# Editing a minibinder against a NIL domain-containing protein

The target is a NIL domain-containing protein from the Chryseobacterium group.

Target sequence: MIYKQETFGNSFVPKPAKEIILEIELNGKIRFDLLLYTIYNHYKISYKIVNAHIEYLNGNNFGNVKLLLKITDDEIDKIENYLGEYKMMSCKIPVLQQKKEAS

Starting binder sequence: HSLAEDVEEIIGMIRSQLENNAEADGLDLDSEAYWKKNKKILGQMIDAFIQSRVSGIKERLDLSEEELEEFSAEFIAAAREAAKQEFPEFLALQ

Folding the sequences together gives this model.
Amino acid sequence: MIYKQETFGNSFVPKPAKEIILEIELNGKIRFDLLLYTIYNHYKISYKIVNAHIEYLNGNNFGNVKLLLKITDDEIDKIENYLGEYKMMSCKIPVLQQKKEAS
Amino acid sequence: HSLAEDVEEIIGMIRSQLENNAEADGLDLDSEAYWKKNKKILGQMIDAFIQSRVSGIKERLDLSEEELEEFSAEFIAAAREAAKQEFPEFLALQ
């Protein structure tokens, strides 16, 4: 079963994914398509592109992309380490779990 | 790689991302509700993947900026036109 609820391992419910928005600044070190390919195919993390403004400048990609992720803390740490290898800035913005829940 | 092959690959990547977005939203890719919600992001994705492919073409063919300028204008125009034809739902919502 492909998504055994996407968090399965020896711990079938232990790390609930949470929704965050990850804002990433591309700095010319990675192409936009390679960044997305790596997130999905290497790290196995599904995402929704919420916003993307990418420009070509002197052979390289610059700009900003915002991804909505359903992700565990371990998975976001892996992505942040990957971005850090390329000195790419990122910012986590929690998608608050619902103002409606409290009201 | 020919211009047609580069365009075809861009369209495939865009469709794959739209499928991911539909899954994330819990919406059917063919639904009007999906396209009303995602009209703006489709345009952003088309531009973003085109700009990324231009960088990839320059790298693959080791082009100077001058050589790339000639090639990329034709590629960009063809890719945008192909995207409009491939995603008519986007046009139907205008």
């Amino acid at each position: 079963m492909i998504y055994k609820q996407e968090t399965f391992g020896n711990s079938f419910v232990p790390k609930p994914a949470k929704e965050i928005i990850l804002e990433i600044e591309l700095n010319g070190k990675i192409r936009f398509d390679l960044l997305l390919y790596t997130i999905y195919n290497h790290y196995k993390i599904s995402y929704k592109i919420v916003n993307a403004h990418i420009e070509y400048l002197n052979g390289n990609n610059f700009g900003n992309v915002k991804l909505l992720l359903k992700i565990t803390d371990d998975e976001i740490d892996k992505i942040e380490n990957y971005l850090g290898e390329y000195k790419m800035m990122s910012c986590k913005i929690p998608v608050l779990q619902q103002k409606k829940e409290a009201s | 790689h020919s211009l047609a092959e580069d365009v075809e690959e861009i369209i495939g990547m865009i469709r794959s991302q739209l499928e991911n977005n539909a899954e994330a939203d819990g919406l059917d890719l063919d639904s009007e509700a999906y396209w009303k919600k995602n009209k703006k992001i489709l345009g952003q994705m088309i531009d973003a993947f085109i700009q990324s492919r231009v960088s990839g073409i320059k790298e693959r063919l080791d082009l100077s900026e001058e050589e790339l300028e000639e090639f990329s204008a034709e590629f960009i125009a063809a890719a945008r036109e192909a995207a409009k034809q491939e995603f008519p739902e986007f046009l139907a919502l205008q």

Every structure here is predicted, and every outcome is inferred from those predictions rather than measured.

## Round 1: F49Y and K58E

In the binder's third helix, Phe49 rests against target Phe32, Asp33 and Leu36, and Lys58 against target Gly59. With F49Y and K58E, the design ranks far worse than the start and has no reliable docked position. Burying a new hydroxyl may be costly, but the charge reversal could also be responsible. Neither edit is kept.

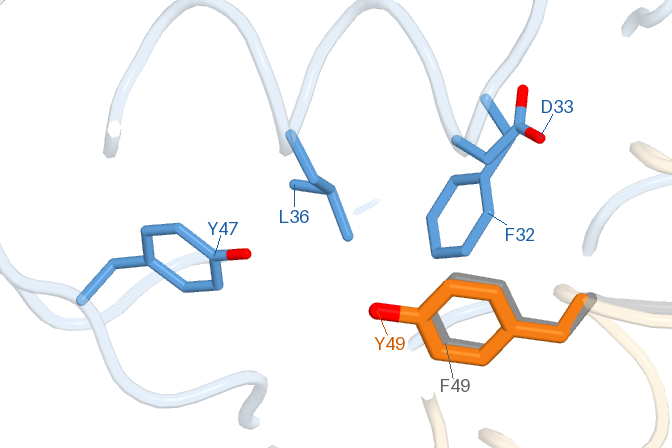
F49Y beside target Phe32, Asp33 and Leu36, with the old side chain gray, the new one orange and target residues blue. In every panel, a dashed line is a polar contact in that particular model; the discussion ignores those that don't recur across predictions.

## Round 2: M45E and E65M

M45E replaces a methionine lying against target Ile49, and E65M a fourth-helix glutamate that grazes target Asn58. The modelled interaction gets much weaker, and the starting design stays. The binder's placement is uncertain, though a carboxylate would plausibly be a poor partner for isoleucine.

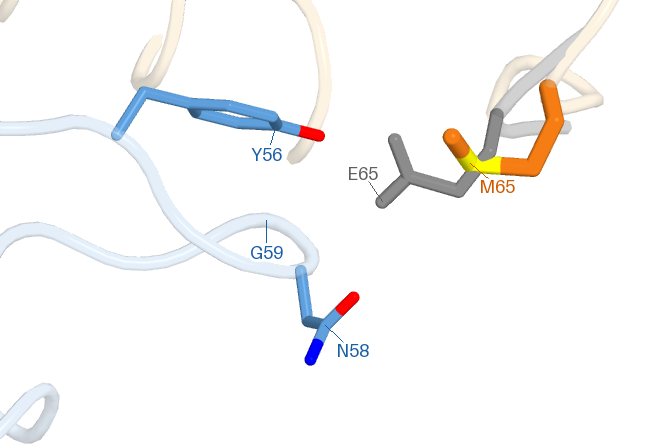
E65M, overlaid on the earlier pose, near target Tyr56, Asn58 and Gly59.

## Round 3: Q17R and E65D

Gln17, in the binder's first helix, hydrogen-bonds to target Tyr47 and touches Ile49. Q17R comes with E65D, which shortens the acid near target Asn58. The predicted effect is strongly negative, so both are dropped. No dependable complex emerges; arginine may fail to reproduce glutamine's hydrogen bond, or aspartate may lack the reach of glutamate.

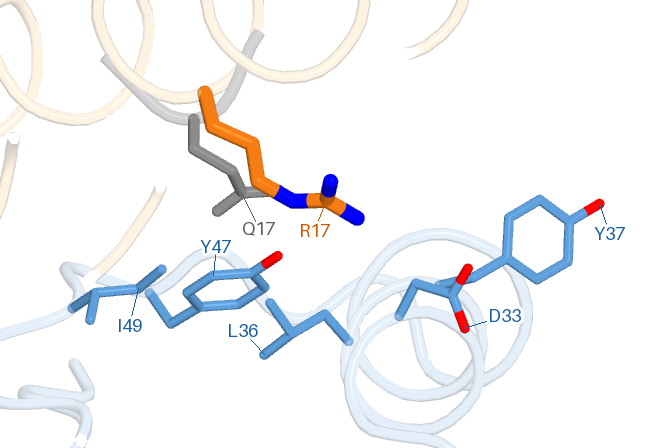
Q17R, overlaid on the earlier pose, near target Tyr37, Tyr47 and Ile49.

## Round 4: N21D and D25S

Binder Asn21 hydrogen-bonds to the backbone of target Ile49 and touches Lys48, which forms a salt bridge with binder Asp25. After N21D and D25S, the design ranks far below the start and is discarded. Its docking is unresolved, but the chemistry suggests a cause: aspartate lacks asparagine's hydrogen-bond donor, and serine cannot form a salt bridge.

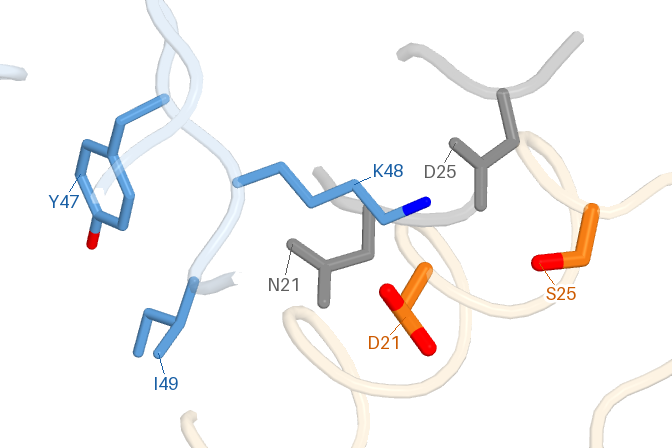
N21D and D25S alongside target Tyr47, Lys48 and Ile49.

## Round 5: K37M and A48M

K37M removes a second-helix positive charge close to target Lys48, while A48M enlarges a third-helix residue tucked against target Phe32 and Ile54. The modelled interaction weakens sharply, and neither edit survives. The binder finds no convincing position, perhaps because crowding at the alanine site outweighs any relief of charge repulsion.

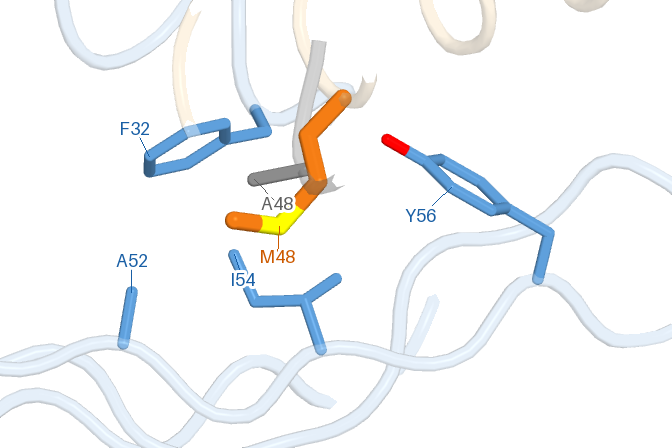
A48M among target Phe32, Ala52, Ile54 and Tyr56.

## Round 6: Q17L and A48N

Q17L replaces the binder's hydrogen-bond partner for target Tyr47, and A48N changes the alanine facing target Phe32 and Ile54. This pair ranks far worse, leaving the start in place. The new contacts cannot be trusted, and either edit could be at fault: leucine cannot make that bond, and asparagine brings a larger, polar group to a hydrophobic patch.

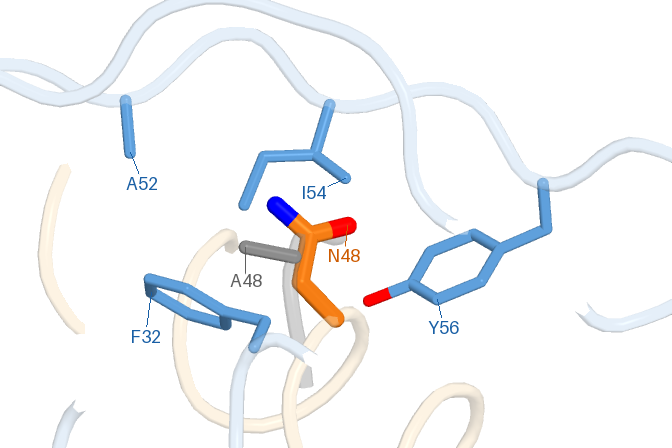
A48N with target Phe32, Ala52 and Ile54.

## Round 7: A24L and E65A

Binder Ala24 touches target Lys48 from the first helix, and binder Glu65 brushes target Asn58. A24L with E65A has a large negative predicted effect and is set aside. There is no reliable complex, and the modest original contacts do not explain the loss. Every pair that replaces Glu65 has fared badly, so it may matter more than it appears to.

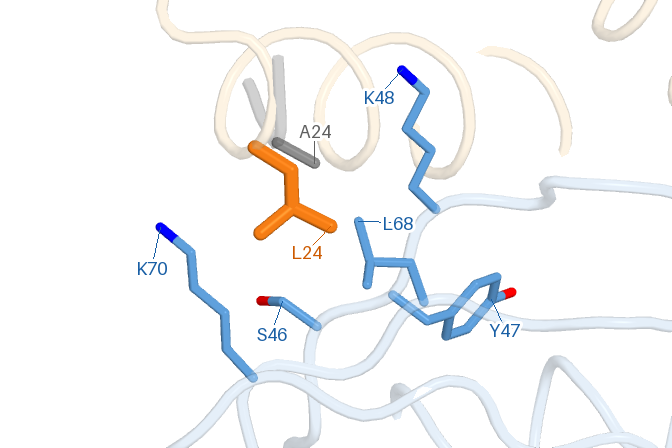
A24L near target Tyr47, Lys48, Leu68 and Lys70.

## Round 8: Q51M and S55N

Binder Gln51 lies on target Ile54 and hydrogen-bonds to the Tyr56 backbone, while its own backbone bonds to target Asn61. Binder Ser55 also bonds to Asn61 and touches target Arg31 and Tyr56. With Q51M and S55N the modelled interaction gets weaker, so the start remains the best design so far. Placement is uncertain, possibly because this polar network is disturbed.

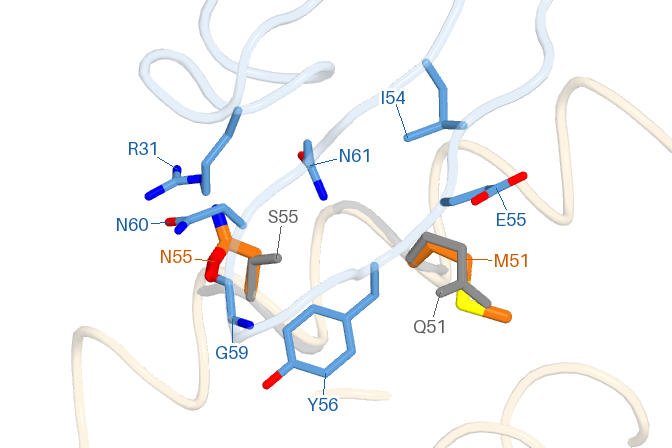
Q51M and S55N with target Arg31, Ile54, Tyr56 and Asn61.

## Round 9: S52M and K58S

Binder Ser52 hydrogen-bonds to the target backbone at Phe32 and Asp33 and to the Asp33 and Asn61 side chains. S52M is paired with K58S, which shortens the lysine over target Gly59. The result ranks far worse and is rejected. No credible arrangement is predicted. Losing such a well-connected hydroxyl seems the likelier cause, although the edits are not separated.

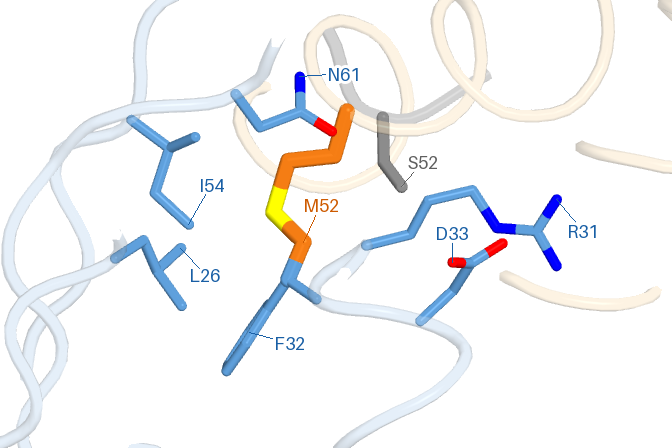
S52M amid target Arg31, Phe32, Asp33 and Asn61.

## Round 10: N21F and S55V

N21F replaces the amide bonded to the backbone of target Ile49, and S55V the hydroxyl bonded to target Asn61. The predicted effect is heavily negative, and the start is retained. Docking becomes unreliable, plausibly because neither hydrophobic side chain can supply the hydrogen bond it displaces.

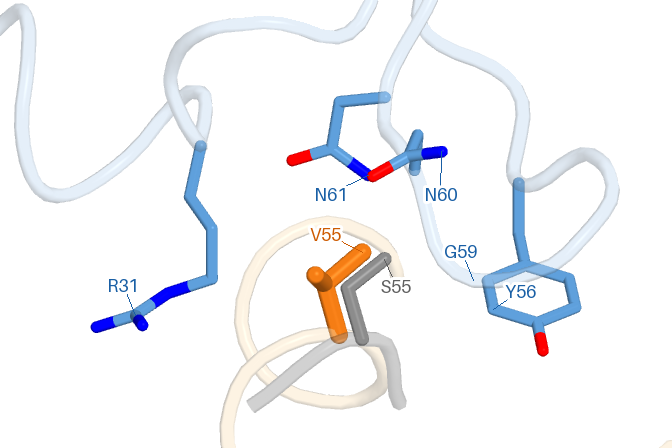
S55V, overlaid on the earlier pose, near target Arg31, Tyr56 and Asn61.

## Round 11: I41L and G56E

In the binder's third helix, Ile41 sits against target Ile49, Val50 and Asn51, while Gly56 only just reaches target Arg31. I41L with G56E ranks better, and both edits enter the best design so far.

Glu56 now lies against Arg31. Leu41 touches the target strand more lightly than isoleucine did, and binder Ala24 and Asp25 lose their packing against target Lys48. The gain may come from putting an acid beside arginine, or from replacing a flexible glycine within a helix, but neither edit is tested alone.

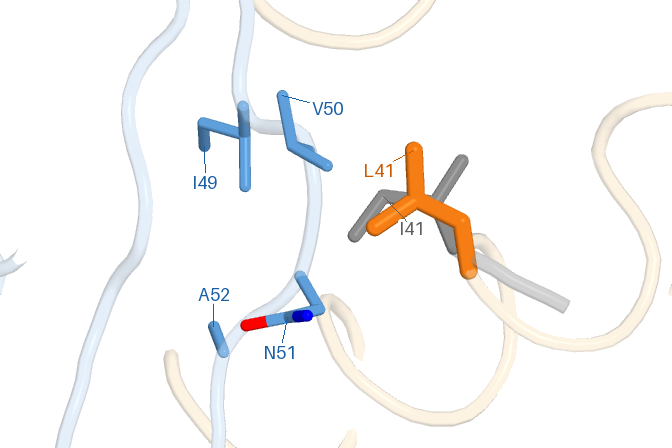
I41L beside target Ile49, Val50, Asn51 and Ala52.

## Round 12: A48P

A48P alone changes the binder alanine nestled against target Phe32 and Ile54. The modelled interaction becomes far weaker than in the best design so far, so alanine stays. The complex is no longer well defined. Proline probably distorts the third helix, and together with the methionine and asparagine variants this suggests a need for a small, helix-friendly residue.

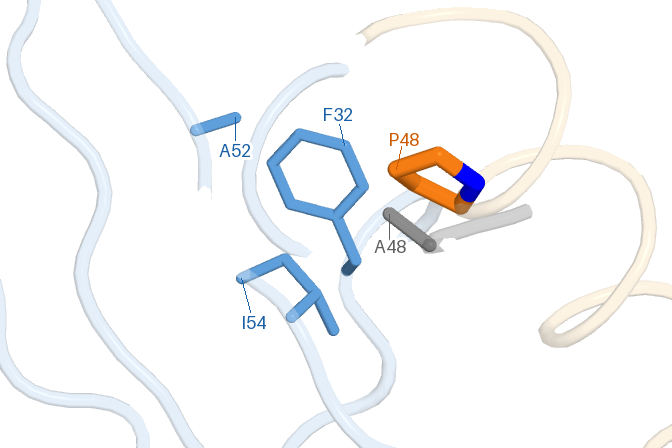
A48P facing target Phe32, Ala52 and Ile54.

## Round 13: L68M

Leu68, in the binder's fourth helix, leans on target Tyr56. L68M has a positive predicted effect and is carried forward. Yet methionine only skims Tyr56, binder Glu65 loses a hydrogen bond to that tyrosine, and binder Gln17 loses contact with target Ile49. The contacts do not explain this improvement.

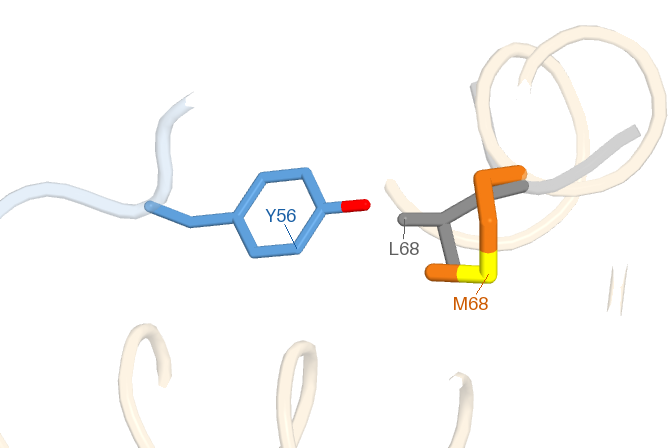
L68M beside target Tyr56, with the old binder overlaid on the new pose.

## Round 14: N20R and A24F

In the binder's first helix, Asn20 has no consistent target contact, and Ala24 at this stage touches target Phe8 and Lys48. With N20R and A24F the modelled interaction gets stronger, and both join the best design so far.

Arg20 lies against target Tyr40 and Tyr47, while Phe24 spreads across target Ser46, Tyr47, Lys48, Leu68, Leu69 and Lys70. Binder Gln17 and Asp25 regain their packing against target Ile49 and Lys48, respectively, and binder Glu65 again hydrogen-bonds to target Tyr56. Arginine pairs well with aromatic rings, and phenylalanine suits leucine and the aliphatic stems of lysines, so either or both may help by extending the interface.

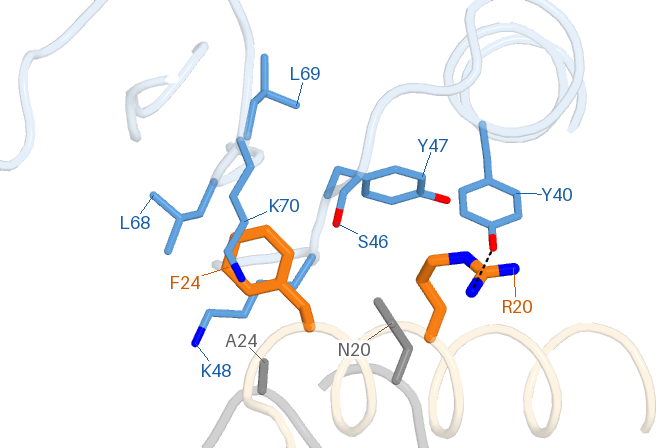
N20R and A24F with target Tyr40, Tyr47, Lys48, Leu68 and Lys70.

## Round 15: Q51Y and V54A

Binder Gln51 now touches target Ile54 and Glu55 and bonds to the Tyr56 backbone, and binder Val54 rests on Tyr56. Q51Y with V54A ranks about level with the best design so far and is not adopted.

Tyr51 trades the side-chain hydrogen bond for packing against Tyr56, which Ala54 still reaches. Among other shifts, binder Ser55 gains a bond to the backbone of target Gly59, while binder Ser52 and Glu65 lose theirs to target Asn61 and Tyr56, respectively. The gains and losses may simply cancel.

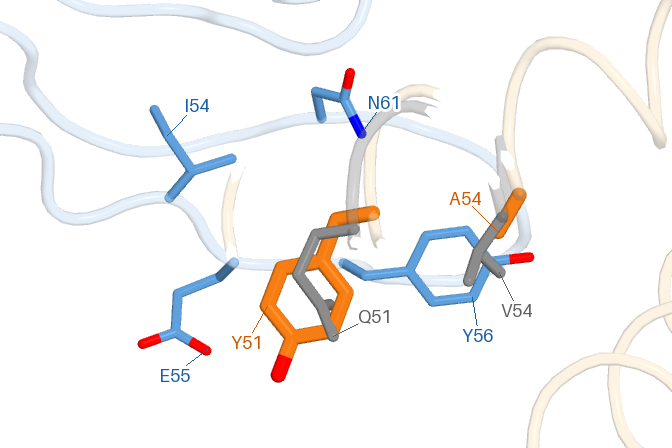
Q51Y and V54A near target Ile54, Glu55, Tyr56 and Asn61.

## Round 16: E69R

E69R reverses the charge of a fourth-helix binder residue with no persistent target contact. The predicted effect is neutral, and the edit is left out. Arginine finds no lasting partner either, which probably explains the indifference.

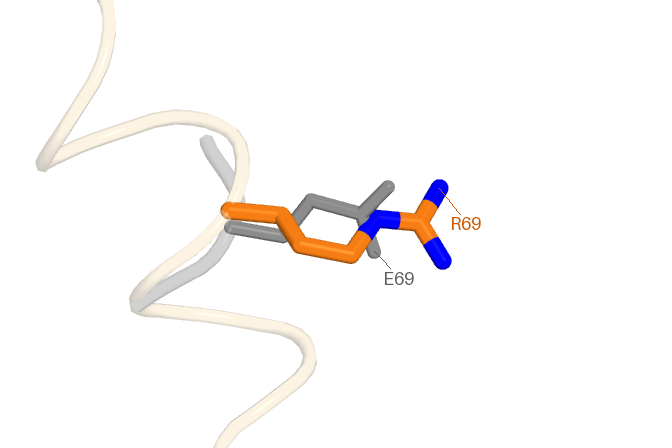
E69R, with no target residue near enough to be drawn.

## Round 17: Q51Y and A92E

Q51Y again changes the glutamine along target Ile54, Glu55 and Tyr56, this time with A92E, at a binder loop position that does not engage the target. The modelled interaction is essentially unchanged, and neither edit is kept.

Glu92 finds no partner. Tyr51 repeats its exchange of hydrogen bonding for packing and keeps its backbone bond to target Asn61. Binder Gln44 gains packing against target Ala52, while binder Met45 loses it against target Ile49, among other shifts. Tyrosine thus appears tolerated, without a clear benefit.

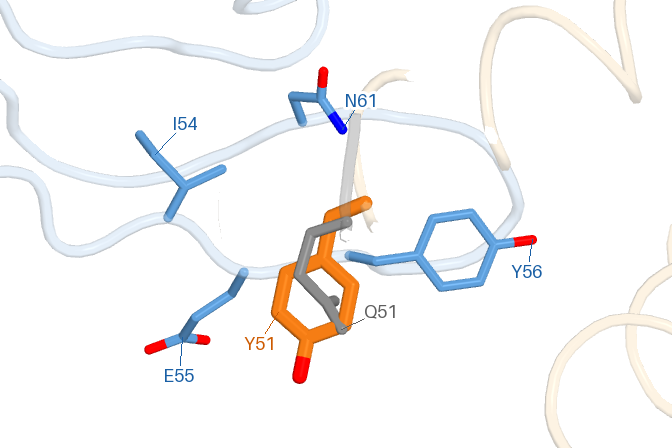
Q51Y alongside target Ile54, Glu55, Tyr56 and Asn61.

## Round 18: Q17W and M45W

Binder Gln17 and Met45 both touch target Ile49, and Gln17 also bonds to target Tyr47. Q17W with M45W ranks far worse than the best design so far and is dropped. The binder cannot be placed reliably. Bulky indole rings converging on Ile49 may overcrowd it, and losing glutamine's hydrogen bond could contribute, as with the arginine and leucine variants.

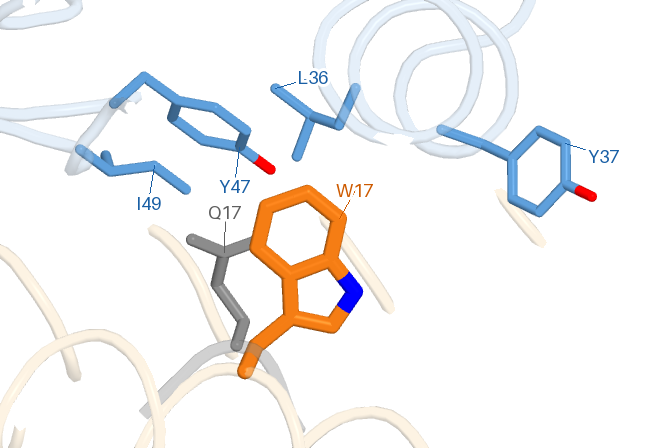
Q17W, overlaid on the earlier pose, near target Leu36, Tyr37, Tyr47 and Ile49.

## The final design and what the predictions favor

The overall best is the design from round 14, carrying N20R, A24F, I41L, G56E and L68M. It ranks far better than the start, and its interface is predicted with confidence.

Final binder sequence: HSLAEDVEEIIGMIRSQLERNAEFDGLDLDSEAYWKKNKKLLGQMIDAFIQSRVSEIKERLDLSEEEMEEFSAEFIAAAREAAKQEFPEFLALQ

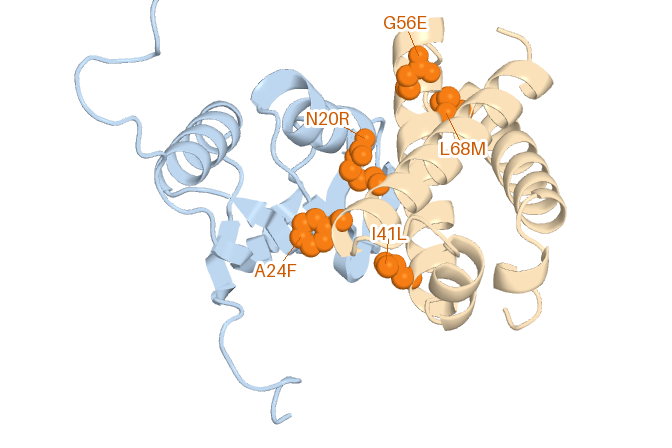
The whole final complex, with the target pale blue, the binder pale orange and side chains that differ from the start as orange spheres.

The predictions favor a binder whose third helix fits closely to the target: small Ala48 against target Phe32 and Ile54, aromatic Phe49 against target Phe32 and Leu36, and hydrophobic Leu41 and Met45 on target Ile49. Further along, they favor small hydrogen-bonding residues, binder Ser52 and Ser55, around target Asp33 and Asn61, and acidic Glu56 and Glu59 beside target Arg31. Binder position 51 accepts glutamine or tyrosine.

On the first helix, the favored design keeps the Gln17 and Asn21 amides bonded to target Tyr47 and the Ile49 backbone, with Asp25 opposite target Lys48. As a pair, binder Arg20 and Phe24 improve the modelled interaction and cover more surface around target Tyr47. On the fourth helix, methionine is preferred to leucine at position 68, and Glu65 seems worth keeping near target Tyr56.

The predictions argue against proline at binder position 48. Less certainly, since the evidence comes from paired edits, they also disfavor adding bulk or polarity to the snug hydrophobic center and replacing the amides at binder positions 17 and 21 or the serines at 52 and 55.